# Side-chain substitutions in a nanobody directed at a Cro/C1-type helix-turn-helix protein

A helical surface that mixes exposed hydrophobic side chains with lysine and arginine poses a double problem: a binder must cover the nonpolar groups while leaving the charged ones paired or in water. The site studied here was such a surface, on a Cro/C1-type helix-turn-helix DNA-binding protein from Bacteroidota, and the binder was a nanobody (VHH). However plausible, the structures and binding effects described were computed, not measured.

Target sequence: MEKELNEIKKQLTARIHLVFLKDFNGNKTLFARTVGCDEKAIRLLFDFGQGMSLNLLLKISRAIGKTPSELLDGLALPHDVEVPLPNKRKPTKKG

Starting nanobody: QVQLQESGGGLVQPGGSLRLSCAASGFTFSTYYMSWVRQAPGEGREWVSTISEDGSKTYYADSVKGRFTIARDNVKNTLYLLMDSLKSDDTAVYYCARLDDDPKGRFYWGQGTQVTVSS

Co-folded model of the target and the binder:
């Protein structure tokens, strides 16, 4: 679980970082101003493996012209693969 | 399969120099931006430097500007980081990373090479 969460955070951060370099020429002040956050938030963002709030993600998404869906595309926890349906059928293994 | 293998780390005194290398395979190296990222003990990963596909654009974190030089050899599929005037704050594991601007692309990281700057 923690490894998968950390990988998702790294991938998301890396996608944003490339746009930051290409479209903002690595300018943290300009990027922070465009996003609507302080430069500390940008520094923490690019400390790969750190999470971000939903609010920050939405602000970044708007600032760089990519939807949250585009930024998160292909990034998901492996979950609910084995979750039994709560209906009358019992796809069971005893634990 | 994308593989990135860093080398060239070691123990060095303050003011010293090192050259890191990253051997790349399993992808067309010359079509990707490449980065160095480092992680100090107990810290998150800090971006260090990035170089464009053909090497015409380079970017540096403020903490390393003027001391580190990123370079690439697209014939040998190798990324370099030339580190001069090393300080104790440069102590970290250094990772090579392939960046991808495709929305469905994935970033890949090497296993890292340790750089220790201590007197």
């Amino acid at each position: 679980m923690e490894k998968e969460l950390n990988e998702i955070k790294k991938q998301l951060t890396a996608r944003i970082h490339l746009v930051f370099l290409k479209d903002f020429n690595g300018n943290k002040t300009l990027f922070a101003r465009t996003v609507g956050c302080d430069e500390k938030a940008i520094r923490l963002l690019f400390d790969f493996g750190q999470g971000m709030s939903l609010n920050l993600l939405l602000k970044i998404s708007r600032a760089i012209g990519k939807t949250p869906s585009e930024l998160l595309d292909g990034l998901a926890l492996p979950h609910d693969v084995e979750v039994p349906l709560p209906n009358k059928r019992k796809p069971t293994k005893k634990g | 399969q994308v593989q990135l293998q860093e080398s060239g780390g070691g123990l060095v005194q303050p003011g010293g120099s090192l050259r890191l290398s990253c051997a790349a395979s399993g992808f067309t190296f010359s079509t990707y931006y490449m980065s160095w990222v480092r992680q100090a003990p107990g810290e998150g990963r800090e971006w260090v430097s990035t170089i464009s596909e053909d090497g015409s654009k380079t970017y540096y974190a403020d903490s390393v500007k003027g001391r580190f030089t990123i370079a690439r050899d697209n014939v040998k599929n190798t990324l370099y980081l030339l580190m001069d005037s090393l300080k104790s704050d440069d102590t970290a594991v250094y990772y090579c990373a392939r960046l991808d601007d495709d929305p469905k692309g994935r970033f890949y990281w090497g296993q890292g090479t340790q750089v220790t700057v201590s007197s």

Residues are numbered sequentially along each chain, without an antibody numbering scheme. In the starting model, the nanobody's CDR loops and part of its framework lay against target helix residues from Q11 to K22, and the framework also reached target loop residue F48. Each round was compared with the parent, meaning the best design up to that point.

## Round 1: Y33K

The CDR1 substitution Y33K was predicted to weaken binding. In the parent, Y33 rested against target L18 and K22, whereas the variant could not be placed reliably on the target. Lysine probably offered less surface to the leucine and brought a like charge near K22.

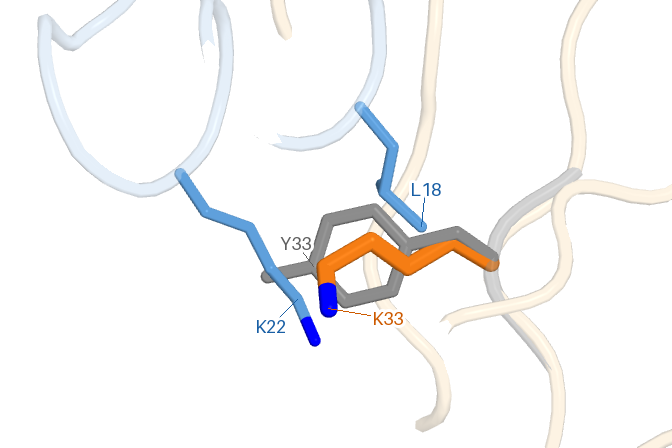
Y33K laid onto the parent's pose near target L18 and K22, with the old side chain gray, the new one orange and target residues blue. Dashes in these pictures mark polar contacts in a single prediction; the discussion ignores those that don't recur across predictions.

## Round 2: Y33R

Y33R also scored below the parent. No dependable binding geometry emerged, which suggested that arginine's flat but cationic end could not replace the aromatic ring over target L18 and K22.

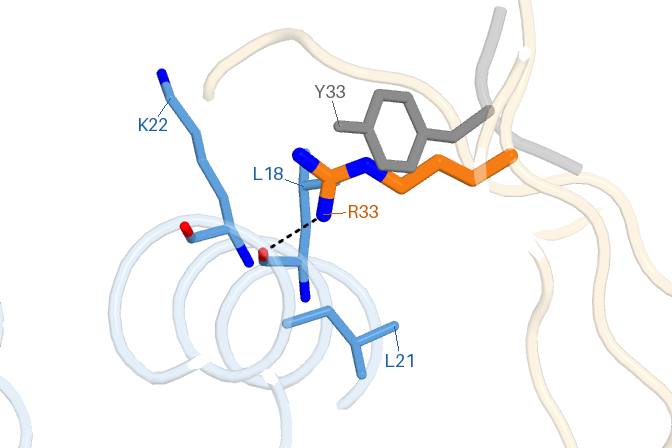
Y33R beside target L18, L21 and K22.

## Round 3: Y33Q, D100V and D101E

A variant combining Y33Q with the CDR3 substitutions D100V and D101E was predicted to bind worse. In the parent, D100 only grazed target L18, while D101 lay against it and formed a salt bridge with target K22. The variant's placement was uncertain, and the effect of losing the Y33 ring could not be separated from those of the loop changes.

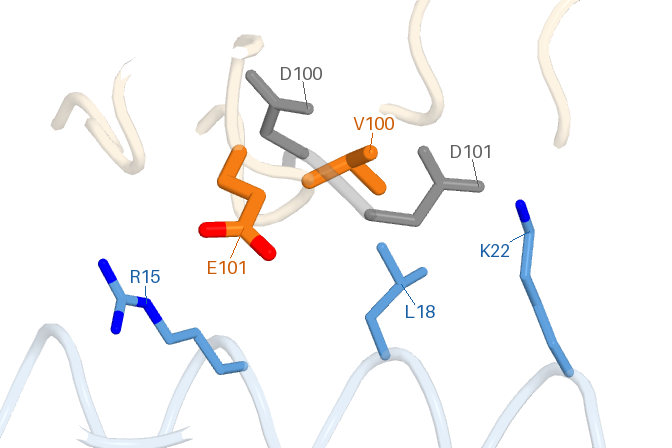
D101E and D100V laid onto the parent's pose, with target R15, L18 and K22.

## Round 4: Y33E

Y33E was expected to reduce affinity. Glutamate could in principle have paired with target K22, but the model gave no well-defined complex. Since both charges fared poorly here, the position appeared to depend on tyrosine's broad, uncharged surface, and Y33 was retained.

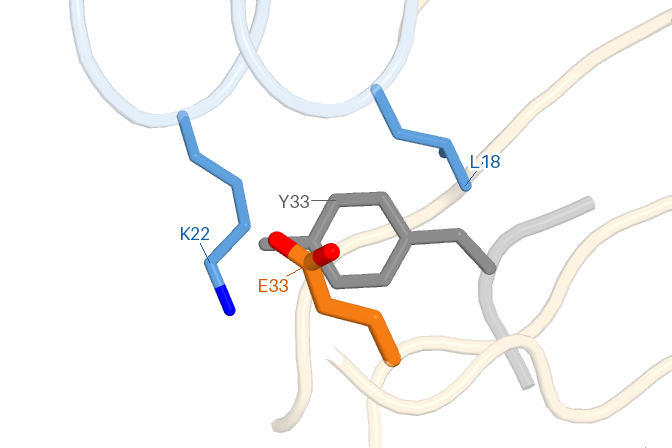
Y33E next to target L18 and K22.

## Round 5: F107V

F107V, in CDR3, was predicted to strengthen binding. Valine kept the backbone hydrogen bond to target Q11 and the packing against A14, but gave up phenylalanine's contact with R15. Elsewhere, framework W47 gained contact with target F48. The smaller, β-branched side chain may have let the nanobody settle more comfortably against the helix. This variant became the parent.

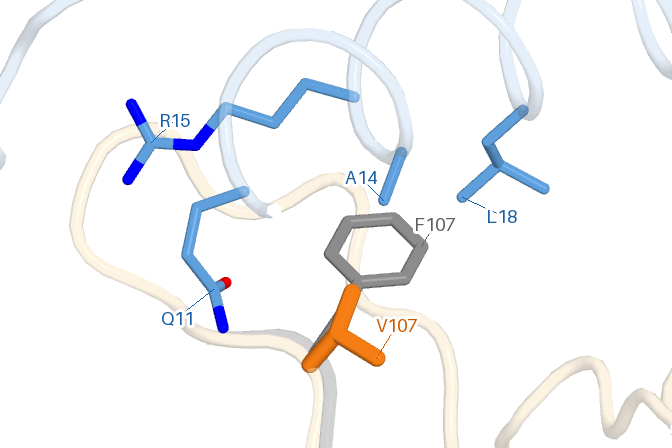
F107V with target Q11, A14, R15 and L18.

## Round 6: K104D

The CDR3 charge reversal K104D scored below the new parent. K104 had lain against target D73, and with aspartate the binding mode became uncertain. Repulsion between the two carboxylates was a possible cause.

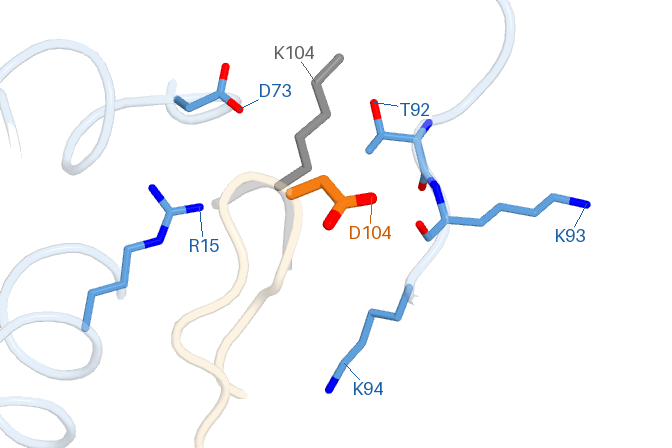
K104D with target residues including R15 and D73.

## Round 7: Y59E, D101N and K104R

Together, Y59E, D101N and K104R were predicted to weaken binding. In the parent, Y59 of CDR2 covered target L21, N25 and G26, where the helix gives way to a loop. The variant, which had no reliable placement, lacked both that ring and the charge that paired with target K22, and carried a larger cation at position 104. No single substitution could be held responsible.

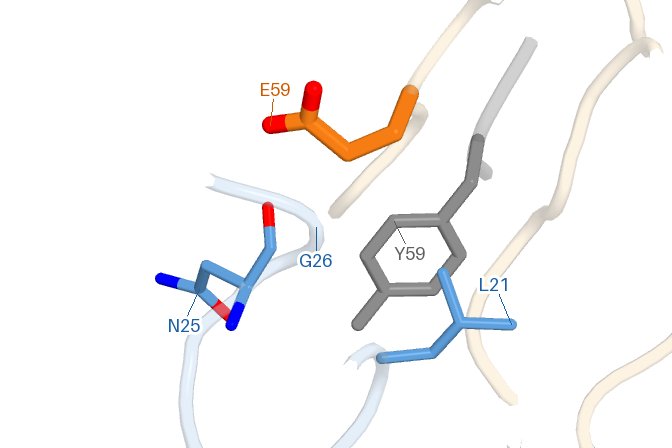
Y59E near target L21, N25 and G26.

## Round 8: D100M, R106N and V107Q

The CDR3 set D100M, R106N and V107Q was expected to reduce affinity. The parent's R106 and V107 had packed against target Q11 and A14, respectively, while D100 was peripheral. The variant's contacts could not be assigned with confidence. A polar glutamine may have suited the alanine poorly, although its effect was not isolated.

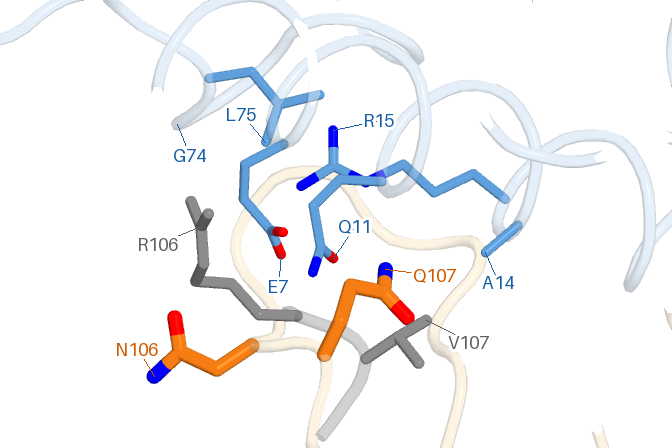
V107Q and R106N laid onto the parent's pose, with target residues including Q11, A14 and R15.

## Round 9: Y59L

With Y59L, the nanobody was predicted to bind worse. No trustworthy arrangement replaced the tyrosine's contacts with target L21, N25 and G26. Hydrophobicity alone seemed insufficient, perhaps because leucine lacks tyrosine's reach, flat face and hydroxyl group.

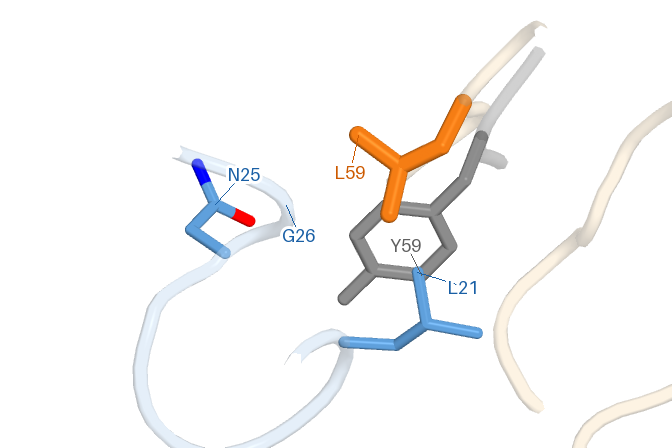
Y59L beside target L21, N25 and G26.

## Round 10: G105F

G105F, in CDR3, scored below the parent. The glycine backbone had formed a hydrogen bond with target R15, whereas the variant's position on the target was poorly defined. Phenylalanine may have crowded the interface or disfavored the loop conformation behind that bond.

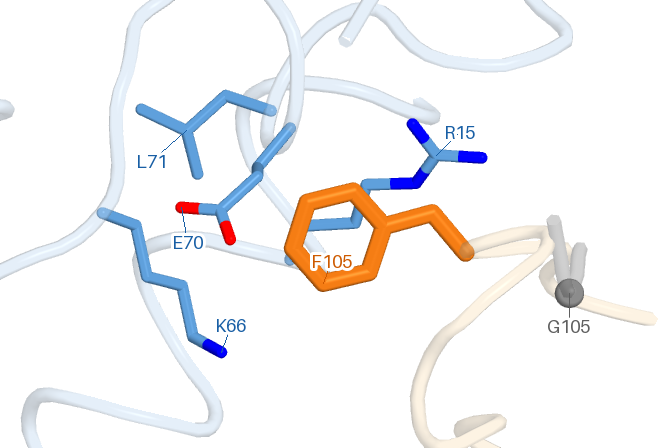
G105F laid onto the parent's pose, with target R15, K66, E70 and L71.

## Round 11: T31K

T31K, in CDR1, left predicted binding essentially unchanged. Neither threonine nor lysine made a persistent contact with the target, which probably explained the tolerance. The substitution was not carried forward.

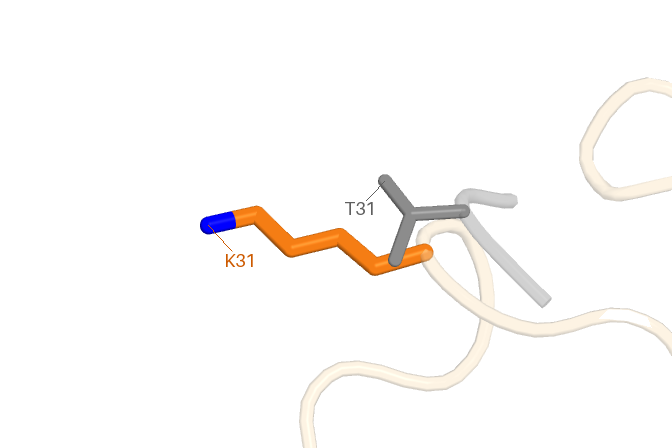
T31K, with no target residue close enough to be drawn.

## Round 12: K104G

K104G was expected to enhance affinity greatly. Where lysine had packed against target D73, glycine made a backbone hydrogen bond to target R15. Glycine can adopt backbone angles that are unfavorable for other residues, and this freedom may have let the loop turn toward the arginine. Although a salt bridge between framework D62 and target K28 was lost, the variant became the parent.

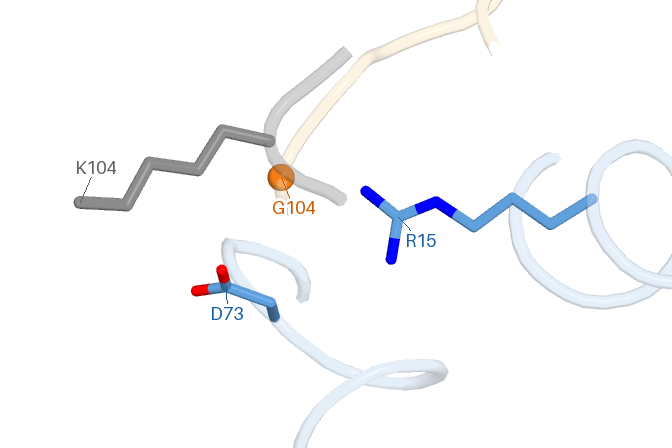
K104G with target R15 and D73.

## Round 13: G104R, R106P and V107F

The combination of G104R, R106P and V107F scored far below the parent. This stretch of CDR3 had engaged target R15, Q11 and A14, and the variant yielded no credible complex. It removed the favorable glycine and valine while adding a proline, so this round alone could not apportion the loss.

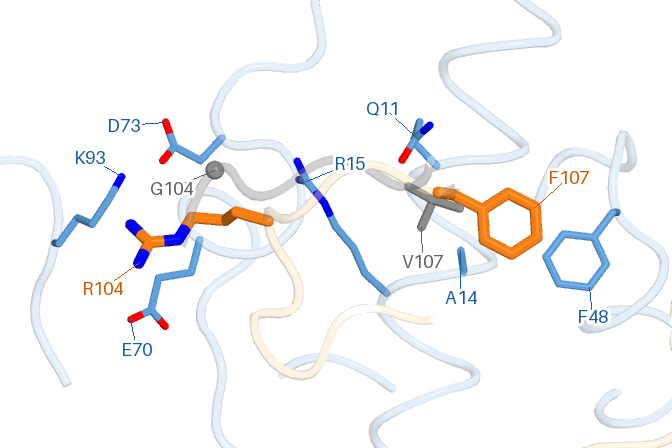
V107F and G104R with target residues including Q11, A14, R15 and D73.

## Round 14: R106K

The R106K variant was predicted to bind about as well as the parent. Like arginine, lysine packed against target Q11, and it also formed a hydrogen bond to the backbone of target G74. The two long, cationic side chains appeared interchangeable, and R106 was kept.

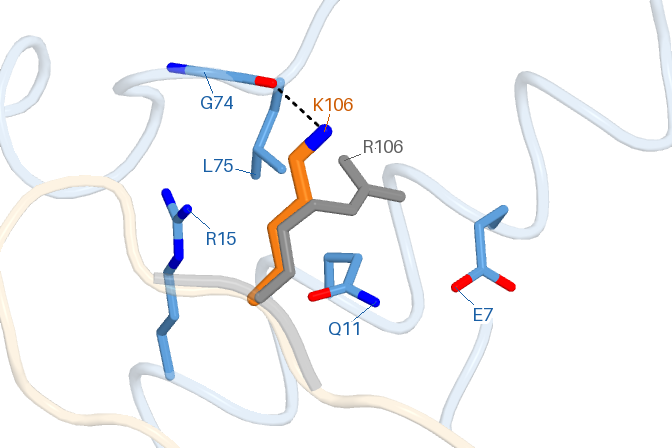
R106K with target E7, Q11, R15, G74 and L75.

## Round 15: R106P

R106P alone was predicted to weaken binding severely. The side chain that had lain against target Q11 was gone, and the nanobody could no longer be positioned reliably. Proline may also have distorted the neighboring backbone, which bonded to target R15 and Q11. This substitution could by itself have explained the decline in round 13, though its companions were not thereby shown to be harmless.

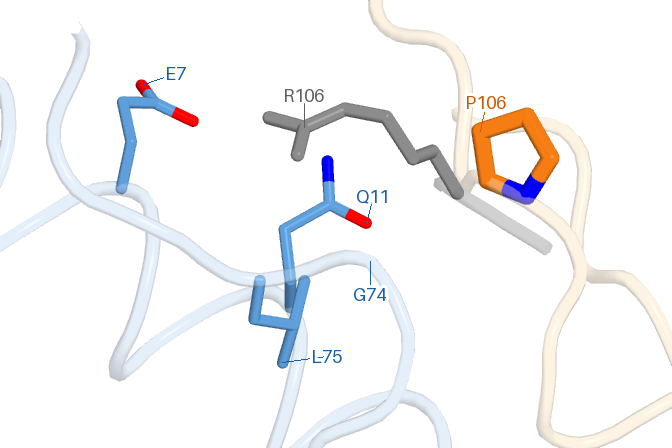
R106P near target E7, Q11, G74 and L75.

## Round 16: T50S, L99Y and D100S

A variant carrying T50S, L99Y and D100S was predicted to bind better. In CDR3, Y99 preserved leucine's contact with target L18 and added both packing and a hydrogen bond with target H17. In CDR2, S50 only brushed target H17 and L21, whereas threonine had packed against L21. S100, like the aspartate before it, was marginal to the interface.

Around target L21, the nanobody lost a contact from W47 but gained packing from Y33 and a hydrogen bond from Y59 to the leucine's backbone. Its E53 also formed a salt bridge with target K22. The new tyrosine offered an attractive explanation, but no substitution was tested alone, and all three were carried forward.

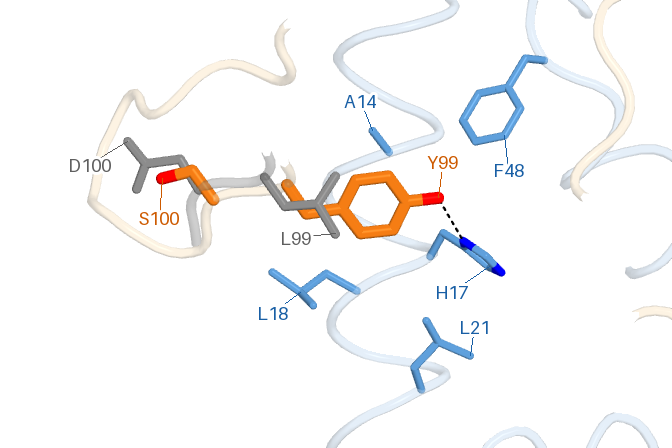
L99Y and D100S with target A14, H17, L18, L21 and F48.

## Round 17: D101Y

D101Y was expected to reduce affinity. Tyrosine packed against target L18, V19 and K22 and formed a hydrogen bond with target D23. However, the aspartate's salt bridge to K22 disappeared, as did packing between nanobody V107 and target Q11. The broader contact apparently did not compensate for these losses, and D101 was retained.

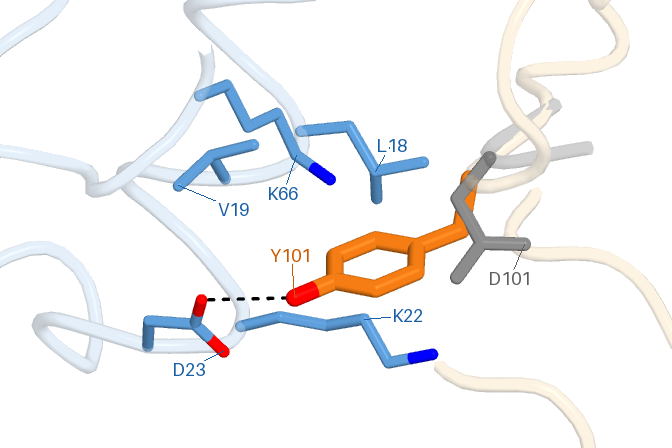
D101Y with target L18, V19, K22, D23 and K66.

## The best design and the preferences of the site

The round 16 variant ranked highest in the series and was predicted to bind far better than the starting nanobody. It carried T50S, L99Y, D100S, K104G and F107V, and its interface was modelled with confidence.

Final nanobody: QVQLQESGGGLVQPGGSLRLSCAASGFTFSTYYMSWVRQAPGEGREWVSSISEDGSKTYYADSVKGRFTIARDNVKNTLYLLMDSLKSDDTAVYYCARYSDDPGGRVYWGQGTQVTVSS

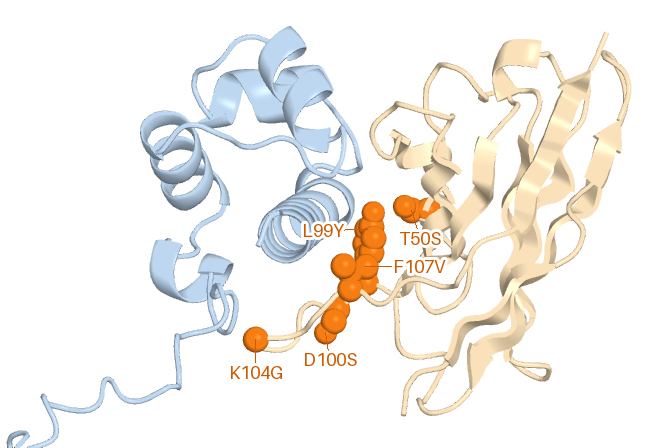
The final complex, with the target pale blue, the nanobody pale orange and side chains that differ from the start as orange spheres.

The predictions favored aromatic cover for target H17, L18 and L21, supplied by nanobody Y33, Y59, W47 and Y99, the last introduced together with serines at positions 50 and 100. Acidic nanobody residues bordered this patch: D101 and E53 paired with target K22, and D62 again met target K28 in the final model. Framework V37 and W109 packed against target F48, and framework R45 bonded to it backbone to backbone, although these positions were never varied.

Further along CDR3, the predictions favored small residues and an accessible backbone. Glycines at 104 and 105 bonded to target R15, a compact valine at 107 fitted against target Q11 and A14, and either arginine or lysine served at 106. They disfavored charged residues at nanobody position 33, leucine at 59, tyrosine in place of the acid at 101, aspartate or lysine at 104, phenylalanine at 105 or 107 and, especially, proline at 106.